User: The target is a DUF4926 domain-containing protein from Betaproteobacteria.

Target sequence: MEIEVGKIGKIVAGQEQGCYVKVIDDEVNTGGFLILTATAPDMLAGFDSWVEDREILQRFFEEAEWLIEWERD

Starting minibinder: SREVRERFENAREVIAVRRDRLYAAIDDPELRRRVEALERRIDELEAQGLSEEEAKRALKRVVRDFYALRDSYPGFREIYVQ

Co-folded model of the target and the binder:
């Protein structure tokens, strides 16, 4: 699965289907990645998860069984 | 150095914002003691005069331990607001 760090995506299948996701490279704060999920596309409120590296980030997406439609540039 | 100082400030802020939300939702003295221990760990690390790479690795472990503590409370996921 392709993960577009820094972009907002719509979760079209898997856990939390219908919600939105954004991955933030948080190296300067935590050294890892933040995975933000929200019910609204503006991402103003929601939930965070944290993973320590890209390998675990990939596994997080796989375990959630997510199919994501990423925003375009 | 400035970069090391910034890393310590950032790690403290990550914990402080999330700790305040946890404390508002969960009234558990053990949670408070465990979070305070992590905050003391950051102070102890800063006093060691670590290089940037050493600080990065050590603070990442503290952050990992903080998130593991938070996730040990069933069903809780912290809501953030930008």
């Amino acid at each position: 699965m392709e993960i577009e760090v820094g972009k907002i995506g719509k979760i079209v299948a898997g856990q939390e289907q219908g919600c939105y996701v954004k991955v933030i490279d948080d190296e300067v704060n935590t050294g890892g990645f933040l995975i933000l999920t929200a019910t609204a596309p503006d991402m103003l409120a929601g939930f965070d998860s944290w993973v320590e590296d890209r390998e675990i980030l990939q596994r997080f997406f796989e375990e959630a069984e997510w199919l994501i439609e990423w925003e375009r540039d | 150095s400035r970069e090391v100082r910034e890393r310590f400030e950032n790690a403290r802020e990550v914990i402080a914002v999330r700790r305040d939300r946890l404390y508002a939702a969960i009234d558990d003295p053990e949670l408070r003691r465990r979070v305070e221990a992590l905050e003391r760990r950051i102070d102890e690390l800063e006093a060691q005069g670590l290089s940037e790479e050493e600080a990065k690795r050590a603070l990442k472990r503290v952050v990992r331990d903080f998130y593991a503590l938070r996730d040990s409370y069933p069903g809780f996921r912290e809501i953030y607001v930008q």

All structures here, and all verdicts on whether binding rises, falls or holds, are computed rather than measured.

Does the binder mutant Arg77Phe/Glu78Phe bind more tightly or more loosely than the starting design, our first reference?

Advisor: Neither; it is predicted to bind about as well, so the reference stays. In the binder's C-terminal loop, Arg77 rests against target Phe47 and hydrogen-bonds to Ser49, whereas Phe77 only grazes Gly46 and Phe47. Position 78 brushes target Gly46 through Asp48 with either side chain. The contacts don't explain why the loss at 77 goes unpenalized.

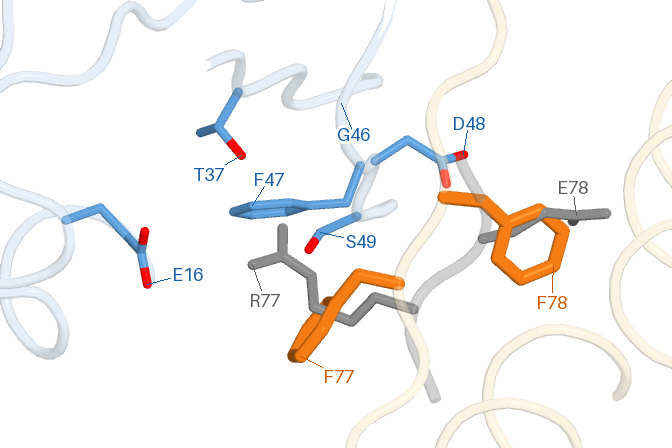
Arg77Phe/Glu78Phe near target Gly46, Phe47, Asp48 and Ser49, with old side chains gray, new ones orange and target residues blue. Only one of the repeated predictions is pictured each time, with dashes for its possible hydrogen bonds; the text follows the consensus of the predictions, so the two can differ.

User: What happens to binding when the binder carries Asn10Arg/Arg70Lys?

Advisor: Predicted binding stays level, and neither swap is kept. On helix 1, Arg10 preserves asparagine's hydrogen bond to the backbone of target Val28. On helix 3, Lys70 reproduces arginine's salt bridge to target Asp48 and its bond to that residue's backbone. Each replacement seems able to do its predecessor's job.

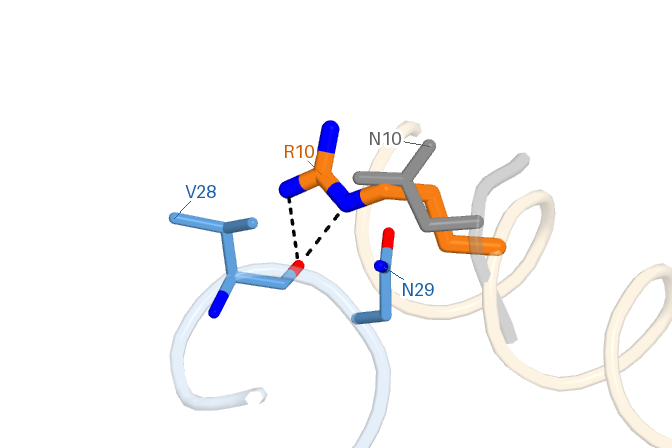
Asn10Arg beside target Val28 and Asn29.

User: Does Arg18Asn/Arg70Lys gain or lose affinity compared with the reference?

Advisor: It loses predicted affinity. Arg18, on helix 1, forms a salt bridge with target Asp48, which the shorter, neutral asparagine scarcely reaches. Binder Ile79 also loses its packing against target Gly46 and Phe47. Since Lys70 keeps its bonds and is tolerated in the previous mutant, Arg18Asn is the likelier cause.

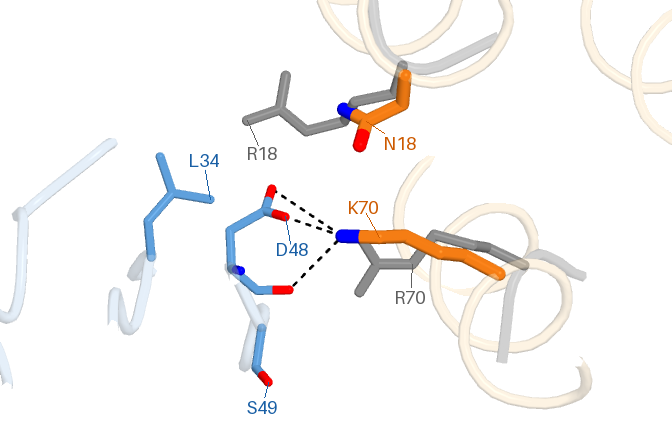
Arg18Asn/Arg70Lys with target Leu34, Asp48 and Ser49.

User: Is Val14Tyr/Lys56Asn tolerated without loss of affinity?

Advisor: No, modelled affinity falls. On helix 1, Tyr14 keeps valine's contact with target Thr30 and adds Asn29. But Asn56, on helix 3, gives up lysine's salt bridge to target Glu27, and binder Arg7 loses its bridge there too. Depriving that carboxylate of both partners may outweigh the added packing, though tyrosine's bulk could also hurt.

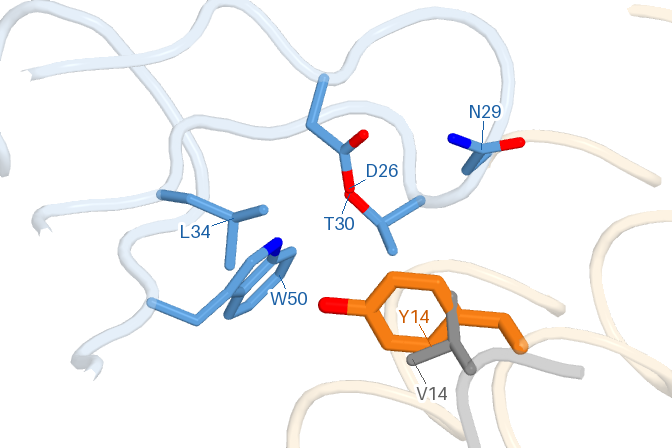
Val14Tyr near target Asn29, Thr30 and Trp50.

User: Does Asn10Gln/Arg70Leu bind more tightly or more loosely?

Advisor: More loosely, by prediction. Gln10, one carbon longer than asparagine, misses the hydrogen bond to target Val28, and Leu70 lets go of target Asp48. The salt bridge from binder Arg7 to target Glu27 also disappears, as does binder Ile79's packing against target Phe47. The decline can't be assigned to any one loss.

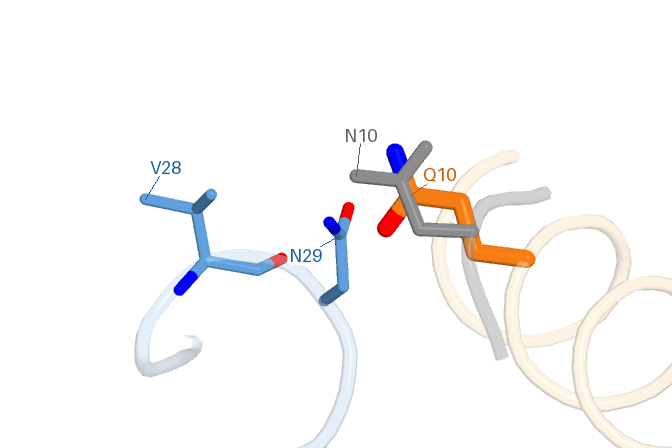
Asn10Gln next to target Val28 and Asn29.

User: What happens to binding with Lys60Tyr/Arg70Tyr?

Advisor: Predicted binding deteriorates sharply. In the reference, Lys60 on helix 3 hydrogen-bonds to the backbones of target Gly31 and Glu52 and lies against Trp50, while Arg70 pairs with target Asp48. The mutant can't be placed reliably, so its contacts are unknown. Rigid rings may fit poorly where flexible, positive side chains sat.

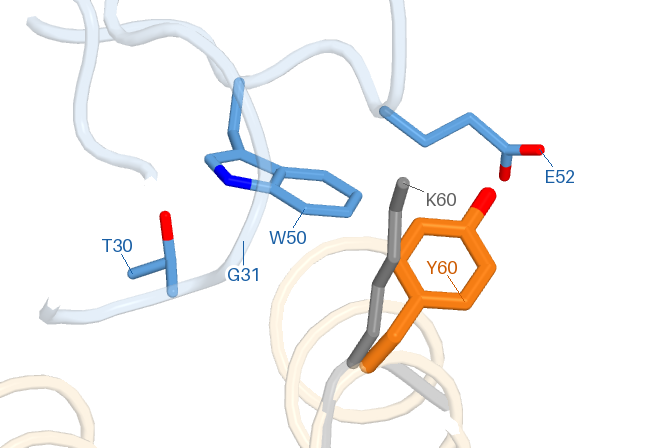
Lys60Tyr, laid onto the reference pose, among target Thr30, Gly31, Trp50 and Glu52.

User: Does Lys56Arg/Lys60Asn gain or lose affinity?

Advisor: It is expected to lose affinity. Arg56 keeps the positive charge but not the salt bridge to target Glu27. Asn60 still touches target Gly31, yet loses both backbone hydrogen bonds and the contacts with Trp50 and Glu52. Asparagine is probably too short to span that site.

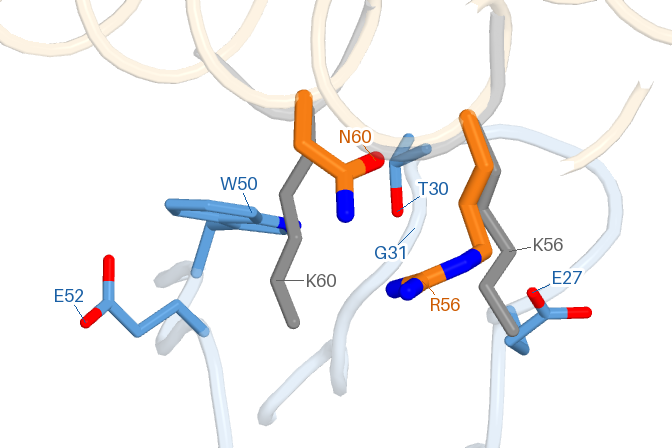
Lys56Arg/Lys60Asn with target Glu27, Gly31, Trp50 and Glu52.

User: Is Ala11Gln/Lys60Glu tolerated?

Advisor: No, computed affinity drops steeply, and the bound arrangement is too uncertain to read contacts from. In the reference, Ala11 on helix 1 only skims target Asn29, while Lys60 donates two hydrogen bonds to the target's backbone. Glutamate can't donate those and may repel target Glu52, making it the stronger suspect, though Gln11 isn't cleared.

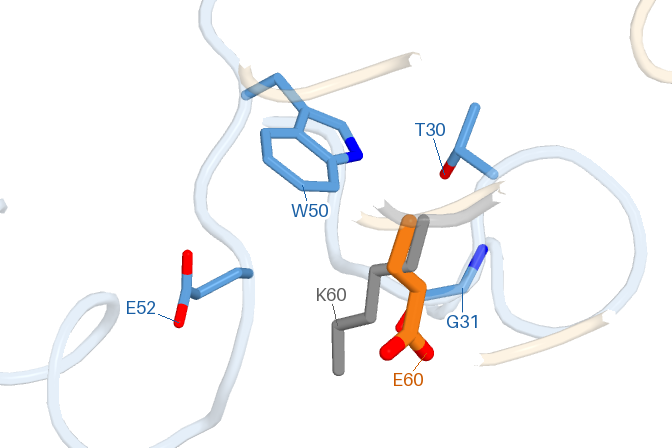
Lys60Glu, laid onto the reference pose, near target Gly31, Trp50 and Glu52.

User: Does Tyr67Phe/Glu78Leu bind more tightly or more loosely?

Advisor: More tightly, according to the prediction, and it becomes the reference. On helix 3, Phe67 keeps a ring against target Trp50 while shedding tyrosine's hydrogen bond to Asp48. Leu78, like the glutamate, makes only glancing contact. These contacts don't explain the gain, although removing a negative charge near target Asp48 may help.

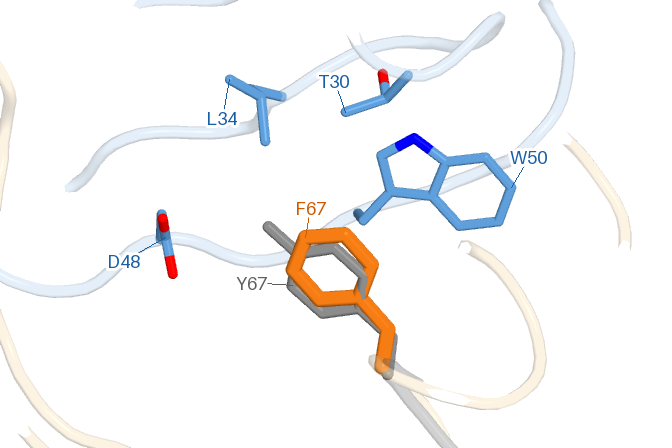
Tyr67Phe with target Thr30, Leu34, Asp48 and Trp50.

User: What happens when this new reference carries Arg7Glu/Gly75Glu?

Advisor: Binding is predicted to deteriorate. Arg7, on helix 1, forms a salt bridge with target Glu27, whereas Glu7 finds no lasting partner. The bridges from binder Lys56 to target Glu27 and from binder Arg77 to target Glu16, both present in this reference, also go. Loop position 75 has no stable contact either way. Repulsion from an acidic surface is a plausible cause.

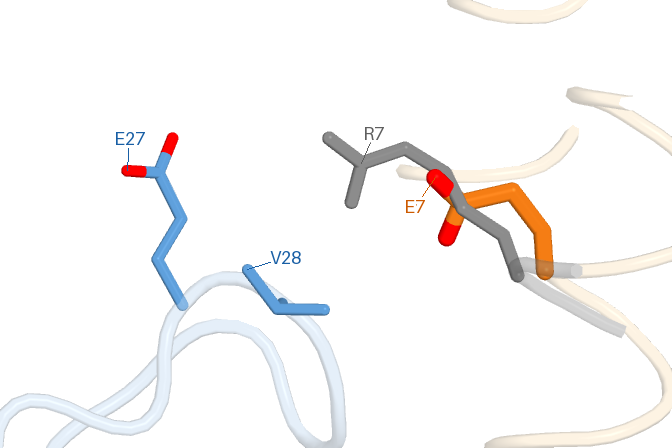
Arg7Glu beside target Glu27 and Val28.

User: Does Arg7Thr/Val81Ala gain or lose affinity?

Advisor: It loses affinity in the model. Short, neutral Thr7 drops the salt bridge to target Glu27, and binder Lys56 and Asn10 lose their bonds to target Glu27 and Val28. In the loop, Ala81 hardly reaches target Leu44, which valine leans on. Binder Tyr80 gains packing along target Ala45 through Phe47, apparently too little to compensate.

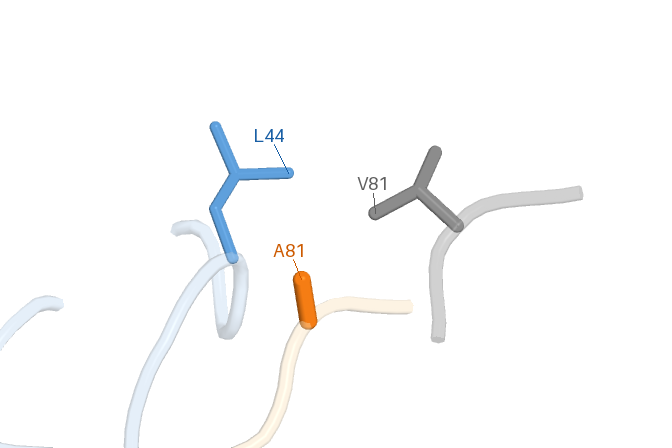
Val81Ala beside target Leu44, with the old binder laid onto the new pose.

User: Is Glu52Leu/Ile79Pro tolerated without loss of affinity?

Advisor: Yes, and predicted affinity even improves greatly, so both swaps join the reference. The binder's own position 52, on helix 3, has no stable target contact before or after. Ile79 lies against target Leu36, Ala45 and Gly46, whereas Pro79 meets Phe47. Binder Tyr80 and Arg7 gain hydrogen bonds to the backbones of target Met43 and Glu27, respectively. Proline may stiffen the loop in a useful shape and leucine may steady the helix, but their shares can't be separated.

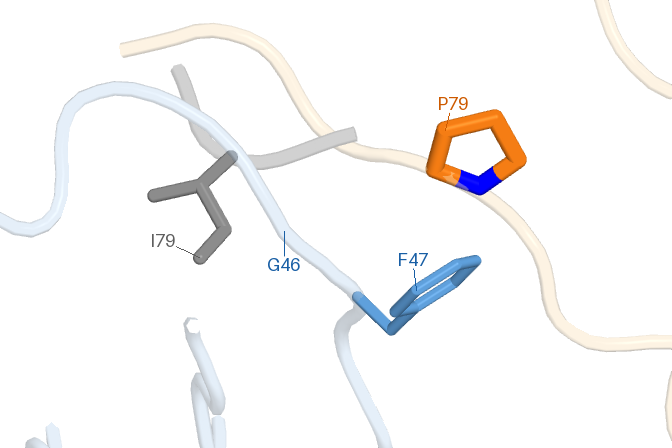
Ile79Pro near target Gly46 and Phe47, with the old binder laid onto the new pose.

User: Does Phe67Val/Arg77Glu bind more tightly or more loosely than that reference?

Advisor: More loosely, as modelled. Val67 still touches target Trp50, though valine offers less surface than a ring. Glu77 stays against target Phe47 but loses arginine's salt bridge to Glu16 and hydrogen bond to Thr37. The smaller side chain, the reversed charge or both could be responsible.

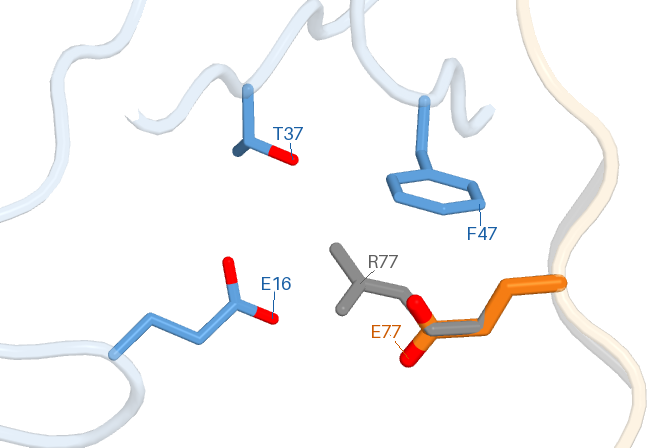
Arg77Glu with target Glu16, Thr37 and Phe47.

User: What happens to binding with Asn10Met/Tyr80Leu?

Advisor: Computed binding deteriorates badly. Met10 touches target Asn29 but lacks asparagine's hydrogen bonds to it and Val28. Leu80 retains most of tyrosine's packing and the backbone pairing with target Gly46, yet loses the bond to Met43 and the contact with Asp48. Binder Pro79 also leaves target Phe47. Hydrophobic contact alone seems a poor substitute at one or both sites.

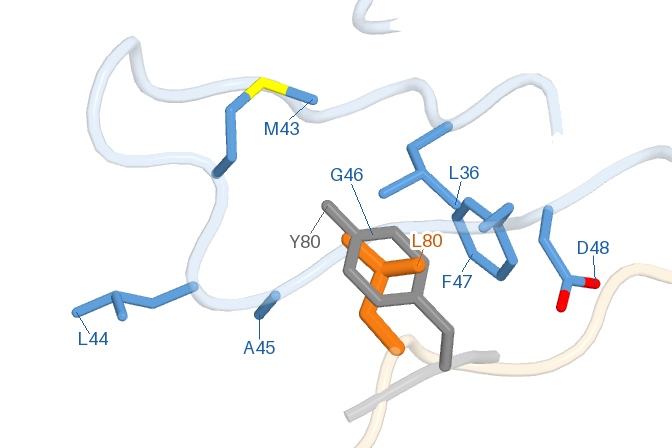
Tyr80Leu among target Leu36 and Met43 through Asp48.

User: Does Asn10Ser/Arg77Val gain or lose affinity?

Advisor: It loses predicted affinity. Ser10 hydrogen-bonds to target Asn29 but no longer to Val28. Val77 forfeits the bonds to target Glu16 and Thr37 and only brushes Phe47. Binder Arg7 also loses its salt bridge to target Glu27, so the cost may be spread between helix and loop.

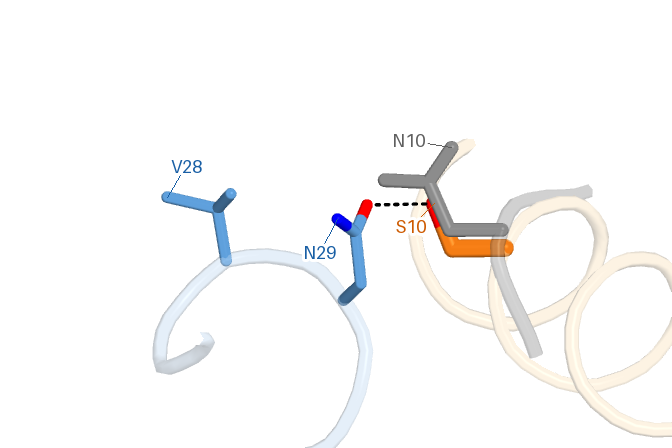
Asn10Ser beside target Val28 and Asn29.

User: Is Lys60His/Tyr80Asp tolerated?

Advisor: No, affinity is expected to fall. His60 rests against target Trp50 and Glu52 without lysine's hydrogen bonds to the backbone. Asp80 only skims target Leu44 through Gly46, giving up tyrosine's broad packing and its bonds to Met43 and Gly46. A small, charged side chain probably suits this largely nonpolar patch poorly, though either swap could hurt.

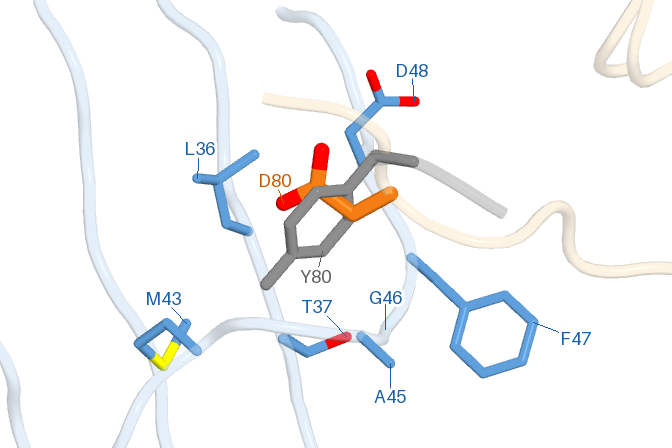
Tyr80Asp near target Leu36, Met43, Gly46 and Phe47.

User: Does Ala11Lys/Tyr80Phe bind more tightly or more loosely?

Advisor: Far more loosely, by prediction. Phe80 packs as tyrosine does but, lacking the hydroxyl, loses the bond to target Met43. Lys11 reaches further than alanine, bonding to the backbone of target Asn29 and touching Thr30, while binder Arg7 and Asn10 lose their bonds to the target's backbone. The missing hydroxyl may matter, or lysine may dislodge its neighbours, or both.

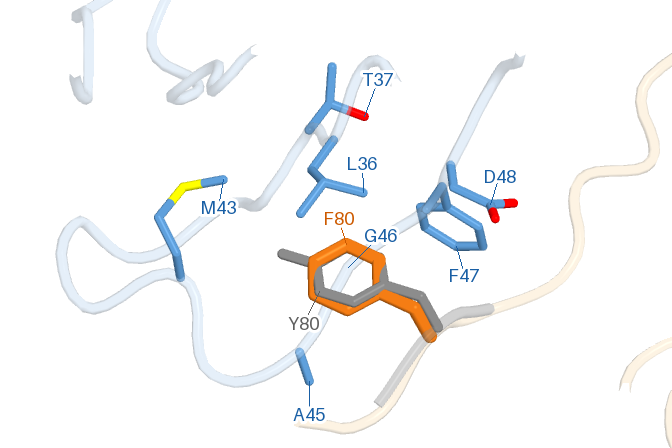
Tyr80Phe with target Leu36, Met43, Gly46 and Phe47.

User: What happens to binding with Arg70Ala/Leu78Phe?

Advisor: Predicted binding improves, and this mutant becomes the reference. Ala70 gives up arginine's salt bridge and hydrogen bond to target Asp48, while Phe78 keeps leucine's backbone pairing with that residue. Binder Gln82 gains a backbone pairing with target Leu44, although binder Asn10 loses its hold on target Asn29. The loop may settle better along the target, but the contacts explain the gain only partly and single out neither swap.

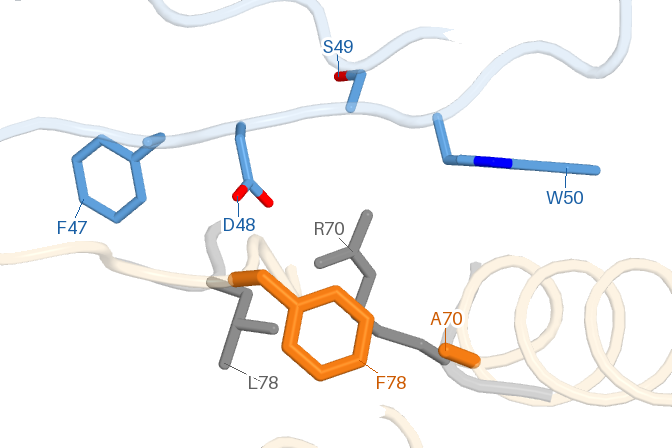
Arg70Ala/Leu78Phe with target Phe47, Asp48, Ser49 and Trp50.

User: Which design ranks best overall?

Advisor: That last mutant, which is predicted to bind far better than the start. It carries Glu52Leu/Tyr67Phe/Arg70Ala/Glu78Phe/Ile79Pro, and its interface is modelled with confidence.

Its sequence: SREVRERFENAREVIAVRRDRLYAAIDDPELRRRVEALERRIDELEAQGLSLEEAKRALKRVVRDFFALADSYPGFRFPYVQ

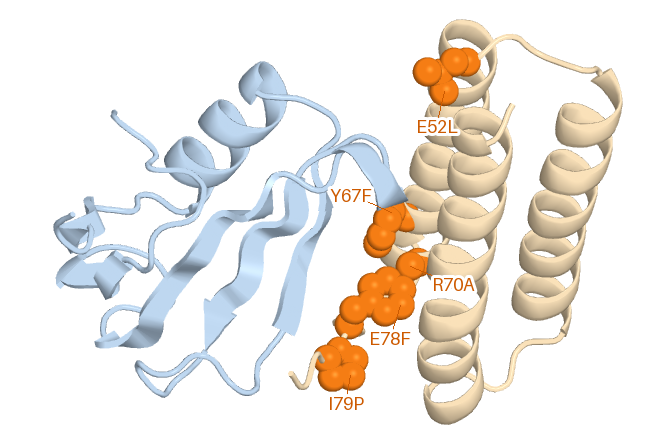
The whole final complex, with the target pale blue, the binder pale orange and side chains that differ from the start as orange spheres.

User: What does this target want from a binder?

Advisor: The predictions favor positive side chains facing its acidic ones: binder Arg7 and Lys56 at target Glu27, Arg18 at target Asp48, Arg64 at target Glu52 and Arg77 at target Glu16. They also favor donors that reach the target's backbone, notably binder Lys60, Tyr80 and Asn10, where arginine also appears acceptable. Not every polar contact is needed, since the best design drops those of binder Tyr67 and Arg70.

For packing, they favor binder Val14 and Val63 against target Thr30, and Phe67 against target Trp50. The preferred loop sets Pro79 on target Phe47 and Tyr80 across the patch around target Leu36 and Met43, while binder positions 78, 80 and 82 pair backbone to backbone with target Asp48, Gly46 and Leu44.

Because the swaps come in pairs, advice on single positions is inference. With that caution, the predictions argue against acidic residues at binder positions 7, 60, 77 and 80, against shortening Arg7, Arg18 or Lys56, against long side chains at 11, and against replacing Lys60 or Tyr80.